# A minibinder against an archaeal ArsR family regulator

The modeled binder covered a long helix of the target, along with a short strand and a neighboring aromatic patch. The helix offered a stripe of nonpolar side chains bordered by charged ones, and the strand offered backbone groups for hydrogen bonding. The target was an ArsR family transcriptional regulator from a Candidatus Woesearchaeota archaeon.

Target sequence: MKIKNIIVEIKPLKDVLKEAAGVMEEIKKGRPVKPKEGLSFGSVESFREFFTPRRIELLKVIKHKQPGSIYKLAKLTNRDFKSVAVDINILEKYGLIDTKKVSVNGGYKIKPVFDCDKLRVDIAM

Starting binder, 89 residues: SELEELIIEEVAKNGVTKTAVANAKALIKELIKASGGAYEGAKIIKEEYEKVAKKLMKRFKSEEEKEKAYQDLAEVFRRALLEIIEELQ

Here is the predicted structure of the unmutated complex.
Amino acid sequence: MKIKNIIVEIKPLKDVLKEAAGVMEEIKKGRPVKPKEGLSFGSVESFREFFTPRRIELLKVIKHKQPGSIYKLAKLTNRDFKSVAVDINILEKYGLIDTKKVSVNGGYKIKPVFDCDKLRVDIAM
Amino acid sequence: SELEELIIEEVAKNGVTKTAVANAKALIKELIKASGGAYEGAKIIKEEYEKVAKKLMKRFKSEEEKEKAYQDLAEVFRRALLEIIEELQ
């Protein structure tokens, strides 16, 4: 069993930019630097706009039902295919899910994959 | 992108200049806007820096020139980031 936690931060954009400036300073000094990985939001509002109830439901259905295609996921969630495909593209872009091509007659299907057990949200006070 | 090429041309010819910094600032602002409020911290900016740096270093043959170009570009990005931070205050 693979346990995976995703860490999401809510912190000001200024702090992210300061981190990036620090990375550039270390590069200039010839030092190796690996920035923190993770998903960041500049506000609670942006976080809520990204993690909508519909997108959270998609993640839960993917994890628990393991649909074999985006089409099946859309049927399971009672949503139209295009709407679900848009959400899947966004979730994949930001590293929350993966997709696999599964061979079928004359082409392939796209299977969404989500193996995360929990999302942890750190809010900078 | 067109901003990437402008930065490369300016740094290759003149090193760290106000023009290079202005173009890097515009490029970074485009990356921030494209994120839509969700981004992978400083990683997105570092990855863009490395992309531009690889293209810039192709303009040179000696390792000494490549190292200087790499460091000049890092200073350009650093100054651009500091200017954006000042604008947010």

All structures and binding effects here were computed, so they should be read as predictions rather than measurements.

Binder helices 3 and 4 lay along the target helix from L13 to K28, while the binder's strand met target S40, F41, F50 and Y94. Each design was built from and compared with the baseline, meaning the best design up to that point, initially the starting binder. Mutations always refer to the binder.

## The end of the target helix

The first design combined K43L in helix 3 with A74G in helix 4, and it came out far behind in the prediction. Binder A74 had rested against target I27 and K28, whereas glycine only grazed target M24. Position 43 stayed marginal, brushing target K36 instead of P35. Losing a well-placed methyl group and loosening helix 4 could explain the drop, although K43L may have contributed. Both mutations were discarded.

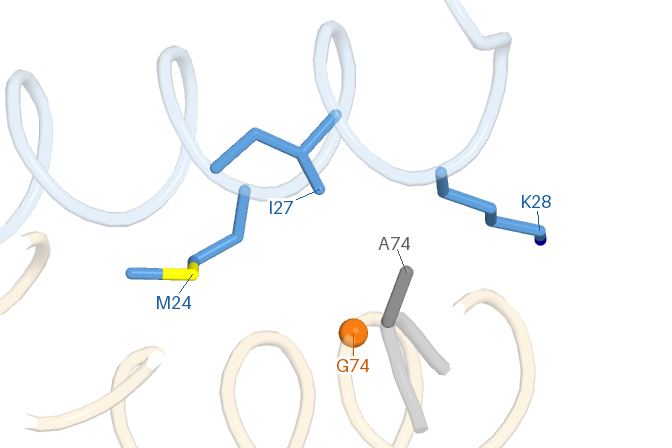
A74G is shown with target M24, I27 and K28, with the old side chain in gray, the new one in orange and target residues in blue. The close-ups each come from a single predicted structure, whose polar contacts are dashed; the discussion ignores those that don't recur across predictions.

With R78K and L88I, both in helix 4, predicted binding was essentially unchanged. Lysine preserved the arginine's contact with target M24 and its salt bridge to E25, suggesting that either positive side chain could serve. Isoleucine at 88 kept target K14 but lost L13. The baseline stayed as it was.

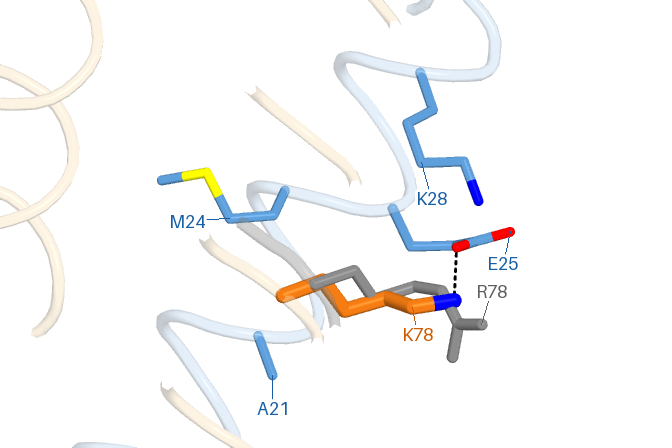
R78K is shown beside target A21, M24, E25 and K28.

## The strand and its surroundings

I32P in helix 2 and E40Q in the strand together left computed binding about level. Proline gave up the isoleucine's contact with target L13. Binder E40 had only skimmed the surface, while glutamine leaned on target Y94 and hydrogen-bonded to its backbone. The gain and loss may have offset each other, and the pair was not kept.

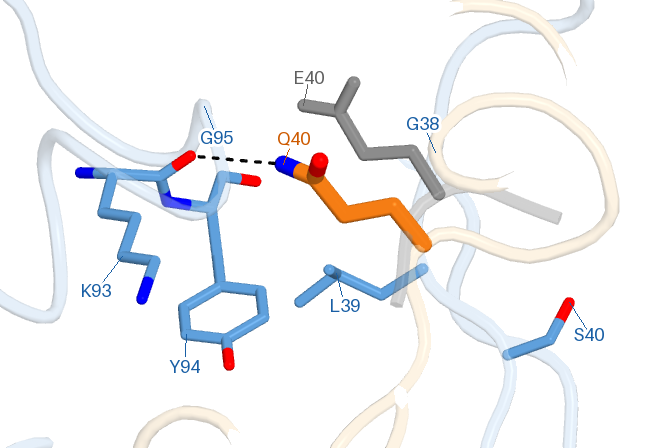
E40Q appears with target G38, L39, S40, K93, Y94 and G95.

Pairing Y39E in the strand with E75Y in helix 4 was predicted to impair binding severely. In the baseline, binder Y39 lay against target L13 and V16 and shared a backbone hydrogen bond with S40, while binder E75 formed a salt bridge with target K28. The variant could not be placed reliably, so its contacts were unknown. Putting a charge beside nonpolar residues was a plausible cause, but the two mutations were not separated, and both were dropped.

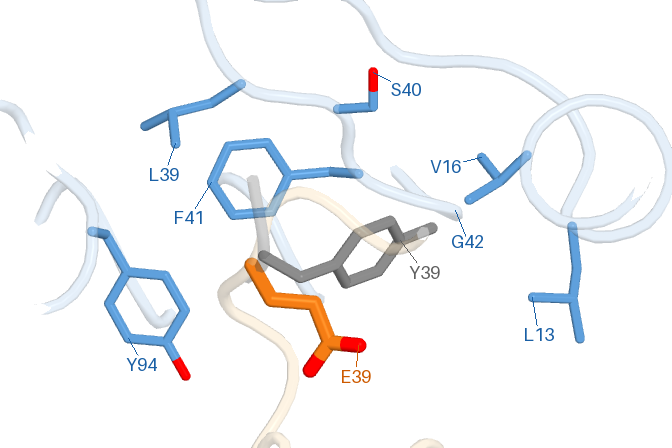
Y39E is drawn with nearby target residues including L13, V16, S40 and Y94.

## The middle of the target helix

The design with L81Y and I85L, a turn apart in helix 4, roughly tied the baseline in the prediction and did not replace it. Binder L81 had covered target L17, A20 and A21, and the larger tyrosine traded L17 for M24. Leucine at 85 met target K14, L17 and K18, just as isoleucine had. This stretch appeared to accept different shapes.

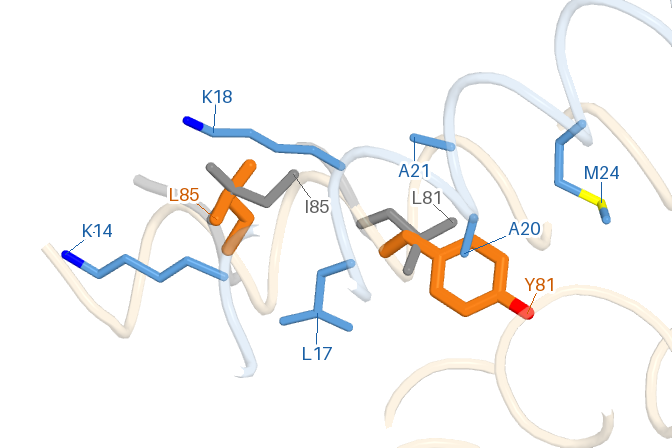
L81Y and I85L are shown along target K14, L17, K18, A20, A21 and M24.

Y39F in the strand and L81E in helix 4 made little difference to computed binding. Phenylalanine retained target L13 and V16 and the backbone bond to S40, so the tyrosine hydroxyl looked dispensable. Glutamate at 81 lost target L17 but stayed against A20 and A21, with a modeled hydrogen bond to the A21 backbone. Neither mutation was carried forward.

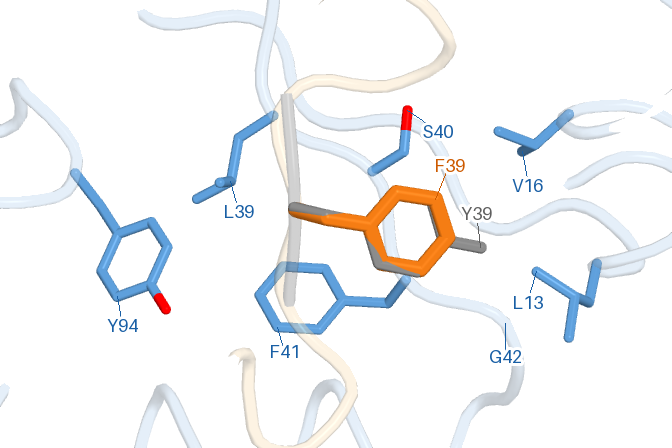
Y39F is shown among target residues including L13, V16, S40 and F41.

## Around the strand and along the rim

Predicted binding held steady with E40Y in the strand and L82F in helix 4. Unlike the loosely engaged glutamate, tyrosine settled against target L39 and Y94, and its backbone bonded to that of S40. Phenylalanine at 82 firmed up a faint contact with target A21. Binder A38 lost target Y94, however, so the rings may have redistributed contact more than added to it. The baseline was retained.

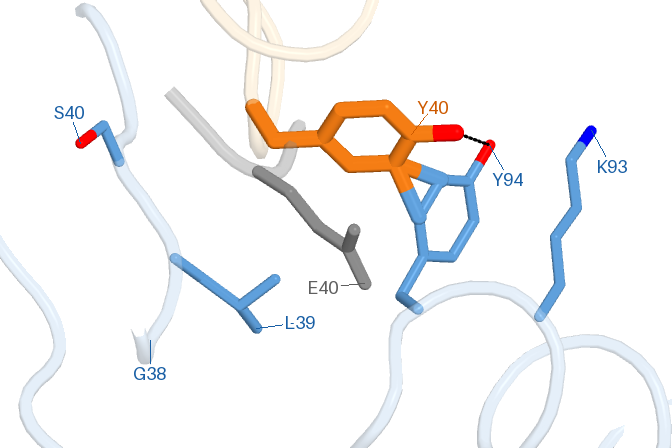
E40Y appears beside target G38, L39, S40, K93 and Y94.

G41V, in the loop after the strand, and Y70W, in helix 4, left the prediction about where it was. Glycine had lightly touched target V16, G38 and S40, whereas valine reached target L13, which binder I32 no longer contacted. Tryptophan met target I27 just as tyrosine had, so the larger ring found no new partner. Both were set aside.

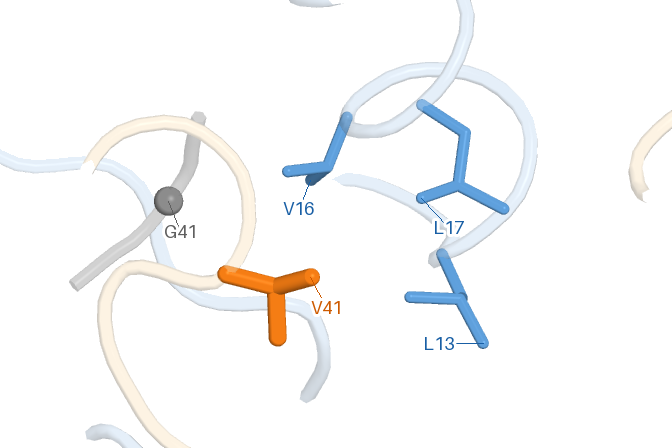
G41V is shown with target L13, V16 and L17, with the old binder superimposed on the new pose.

When Y39F was combined with A42S in helix 3, predicted binding was effectively unchanged. The ring at 39 again held target L13 and V16, and the backbone still paired with S40. Serine occupied the alanine's place against target E19 and A20, probably because it is nearly as small. The starting binder remained the baseline.

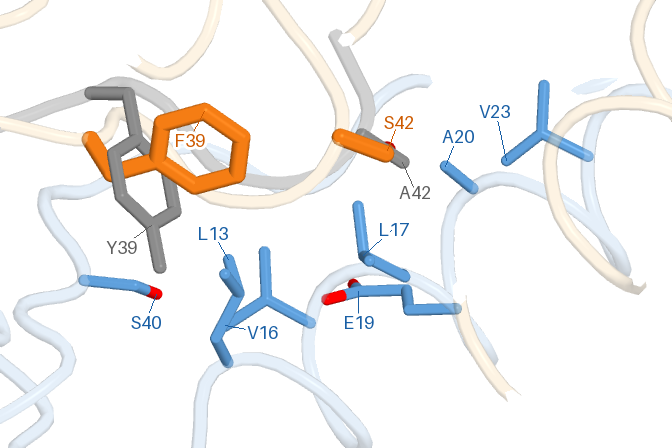
Y39F and A42S are drawn with target residues including L13, V16, E19, A20 and S40.

## Target K28 and the strand pairing

Computed binding went down with A74L and L82I, both in helix 4. Leucine kept the alanine's contacts with target I27 and K28 and added M24, but binder Y49 lost target I27, and binder Q71 and E75 no longer lay snugly against target K28. Isoleucine at 82 lost a faint contact with target A21. Extra bulk at 74 may have pushed its neighbors off the surface. With the earlier glycine design, this suggested an alanine-sized space, though neither change was tested alone. The pair was rejected.

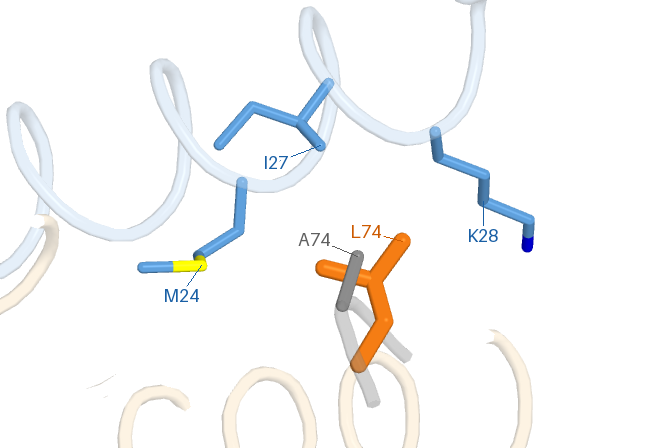
A74L is shown with target M24, I27 and K28.

Y39L with E75Q sharply reduced predicted binding and was not kept. No dependable binding arrangement emerged, leaving no new contacts to compare with the old ring contacts at target L13 and V16 or the salt bridge to K28. Since leucine is nonpolar, the result hinted that position 39 needed an aromatic ring's size or shape, although E75Q could have shared responsibility.

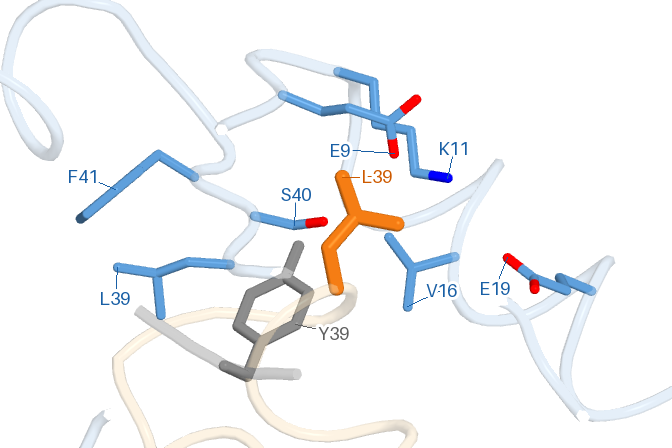
The Y39L variant is overlaid on the earlier design's pose, near target residues including V16, E19, S40 and F41.

The design carrying Y39F and E75A came out about even in the prediction. Phenylalanine kept target V16 and the backbone bond to S40, though not L13. Alanine at 75 gave up the salt bridge to target K28 and made no lasting contact. That bridge therefore seemed optional, which pointed to position 39 as the likelier cause of the drops with Y39E and Y39L. The baseline stood.

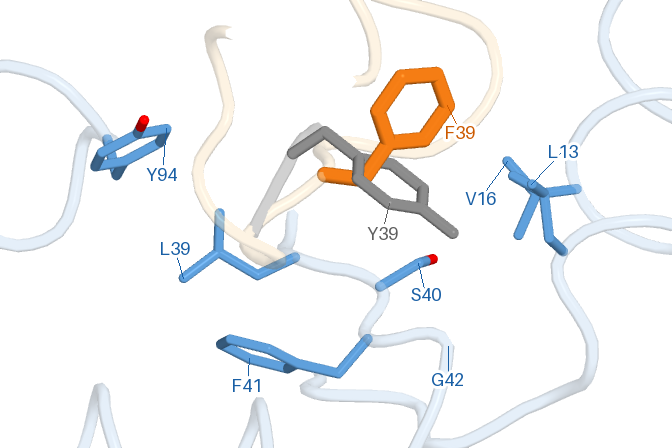
Y39F appears with target residues including L13, V16, S40 and G42.

E40D in the strand and L81P in helix 4 had no clear effect on computed binding. Aspartate exchanged the glutamate's glancing contacts for a position near the like-charged target E19. Proline kept target L17 and A21 but lost A20. Charge repulsion and a proline within a helix would normally be liabilities, and the contacts did not clearly explain their tolerance. Neither was adopted.

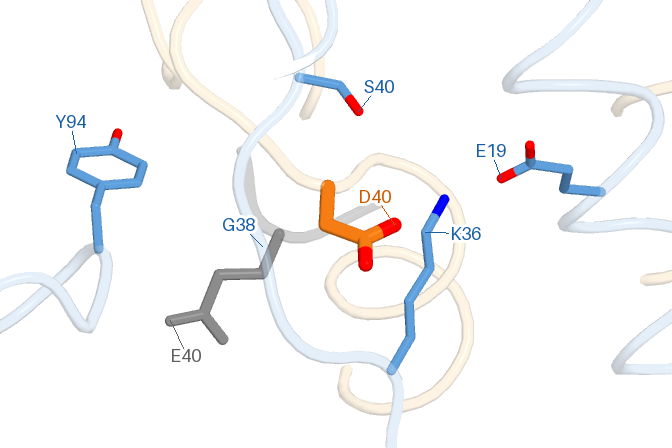
E40D is shown with target E19, K36, G38, S40 and Y94.

## The aromatic patch

A38V in the strand, together with I44F in helix 3, was predicted to improve binding. Like alanine, valine sat against target F41, F50 and Y94. Its backbone hydrogen bond to Y94 disappeared, while binder G37 gained one to the backbone of target G42. Position 44 went from no persistent contact to brushing target V16. Valine may have filled the aromatic patch more fully, but F44 could also have helped, perhaps by supporting the binder's fold. Both mutations entered the baseline.

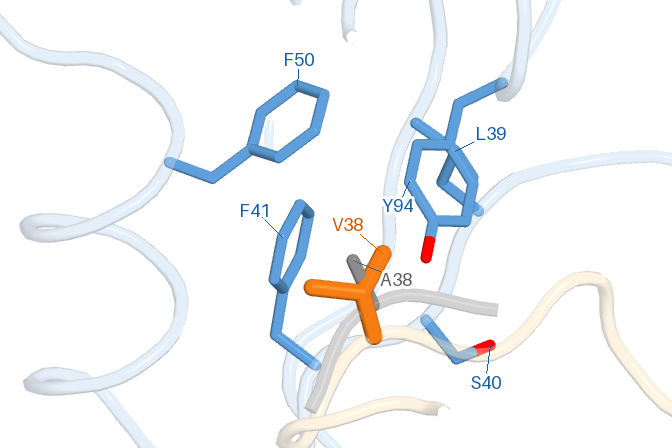
A38V is drawn with target L39, S40, F41, F50 and Y94.

## The flanks of the interface

Added to this baseline, E75Q and L88M in helix 4 came out behind in the prediction. Glutamine stayed against target K28, with a hydrogen bond replacing the salt bridge, and methionine kept the leucine's contacts with target L13 and K14. Because E75A had been tolerated earlier, charge loss alone was an unconvincing explanation, and the contacts left the cause unresolved. Both mutations were dropped.

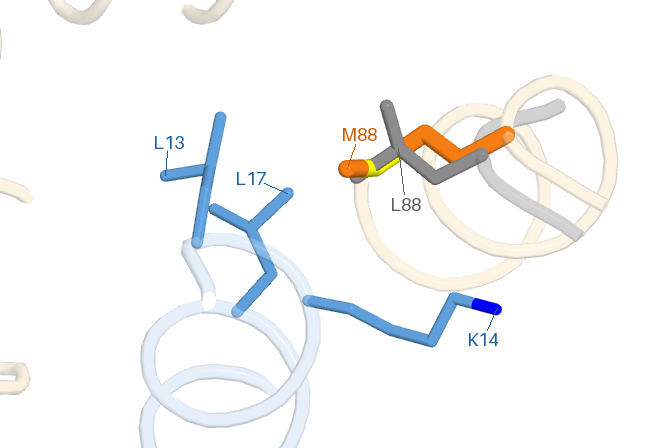
L88M is shown beside target L13, K14 and L17.

With E40Q in the strand and Y70R in helix 4, computed binding went up. Binder E40 already touched target Y94 in this baseline, and glutamine added target E37, as did binder K43. Arginine replaced the tyrosine's nonpolar contact with target I27 by a hydrogen bond to that residue's backbone. Removing a negative charge near target E37 may have helped, and arginine may have suited the exposed carbonyls at the end of the target helix. E40Q had previously appeared only alongside I32P, so neither mutation could be credited alone. Both were kept.

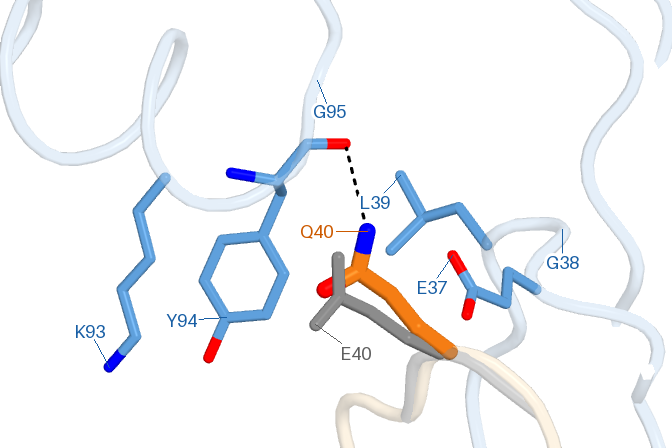
E40Q appears with target E37, G38, L39, K93, Y94 and G95.

## The whole interface

The best design carried A38V, E40Q, I44F and Y70R. It came out far ahead of the starting binder in the prediction, with a confidently modeled interface.

Final sequence: SELEELIIEEVAKNGVTKTAVANAKALIKELIKASGGVYQGAKFIKEEYEKVAKKLMKRFKSEEEKEKARQDLAEVFRRALLEIIEELQ

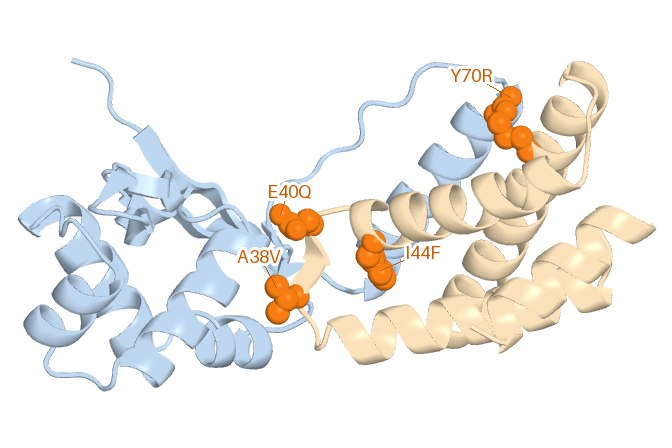
The final complex is shown with the target in pale blue, the binder in pale orange and side chains that differ from the start as orange spheres.

The predictions favored a binder that combined nonpolar coverage of the target helix with backbone pairing along the target strand. Binder A42, I45, Y49, F77, L81, I84, I85 and L88 lined the helix, while binder G37, Y39 and G41 bonded to target G42, S40 and G38, respectively. Several of these binder positions were never varied, so their roles rested on modeled contacts alone.

The clearest preferences, all inferred from paired mutations, were tyrosine or phenylalanine at binder position 39, against target L13 and V16, and alanine at binder position 74, against target I27 and K28. The predictions also favored binder V38 on the aromatic patch together with F44, and neutral Q40 together with a backbone-bonding R70. Binder position 78 accepted either arginine or lysine, and position 81 tolerated widely different residues.

The changes to avoid, on these predictions, were replacing the ring at 39 with glutamate or leucine, shrinking or enlarging A74, and combining E75Q with L88M. Larger rings at 40, 70, 81 and 82 brought no computed gain in the pairs tried, so bulk alone did not appear to suit this surface any better.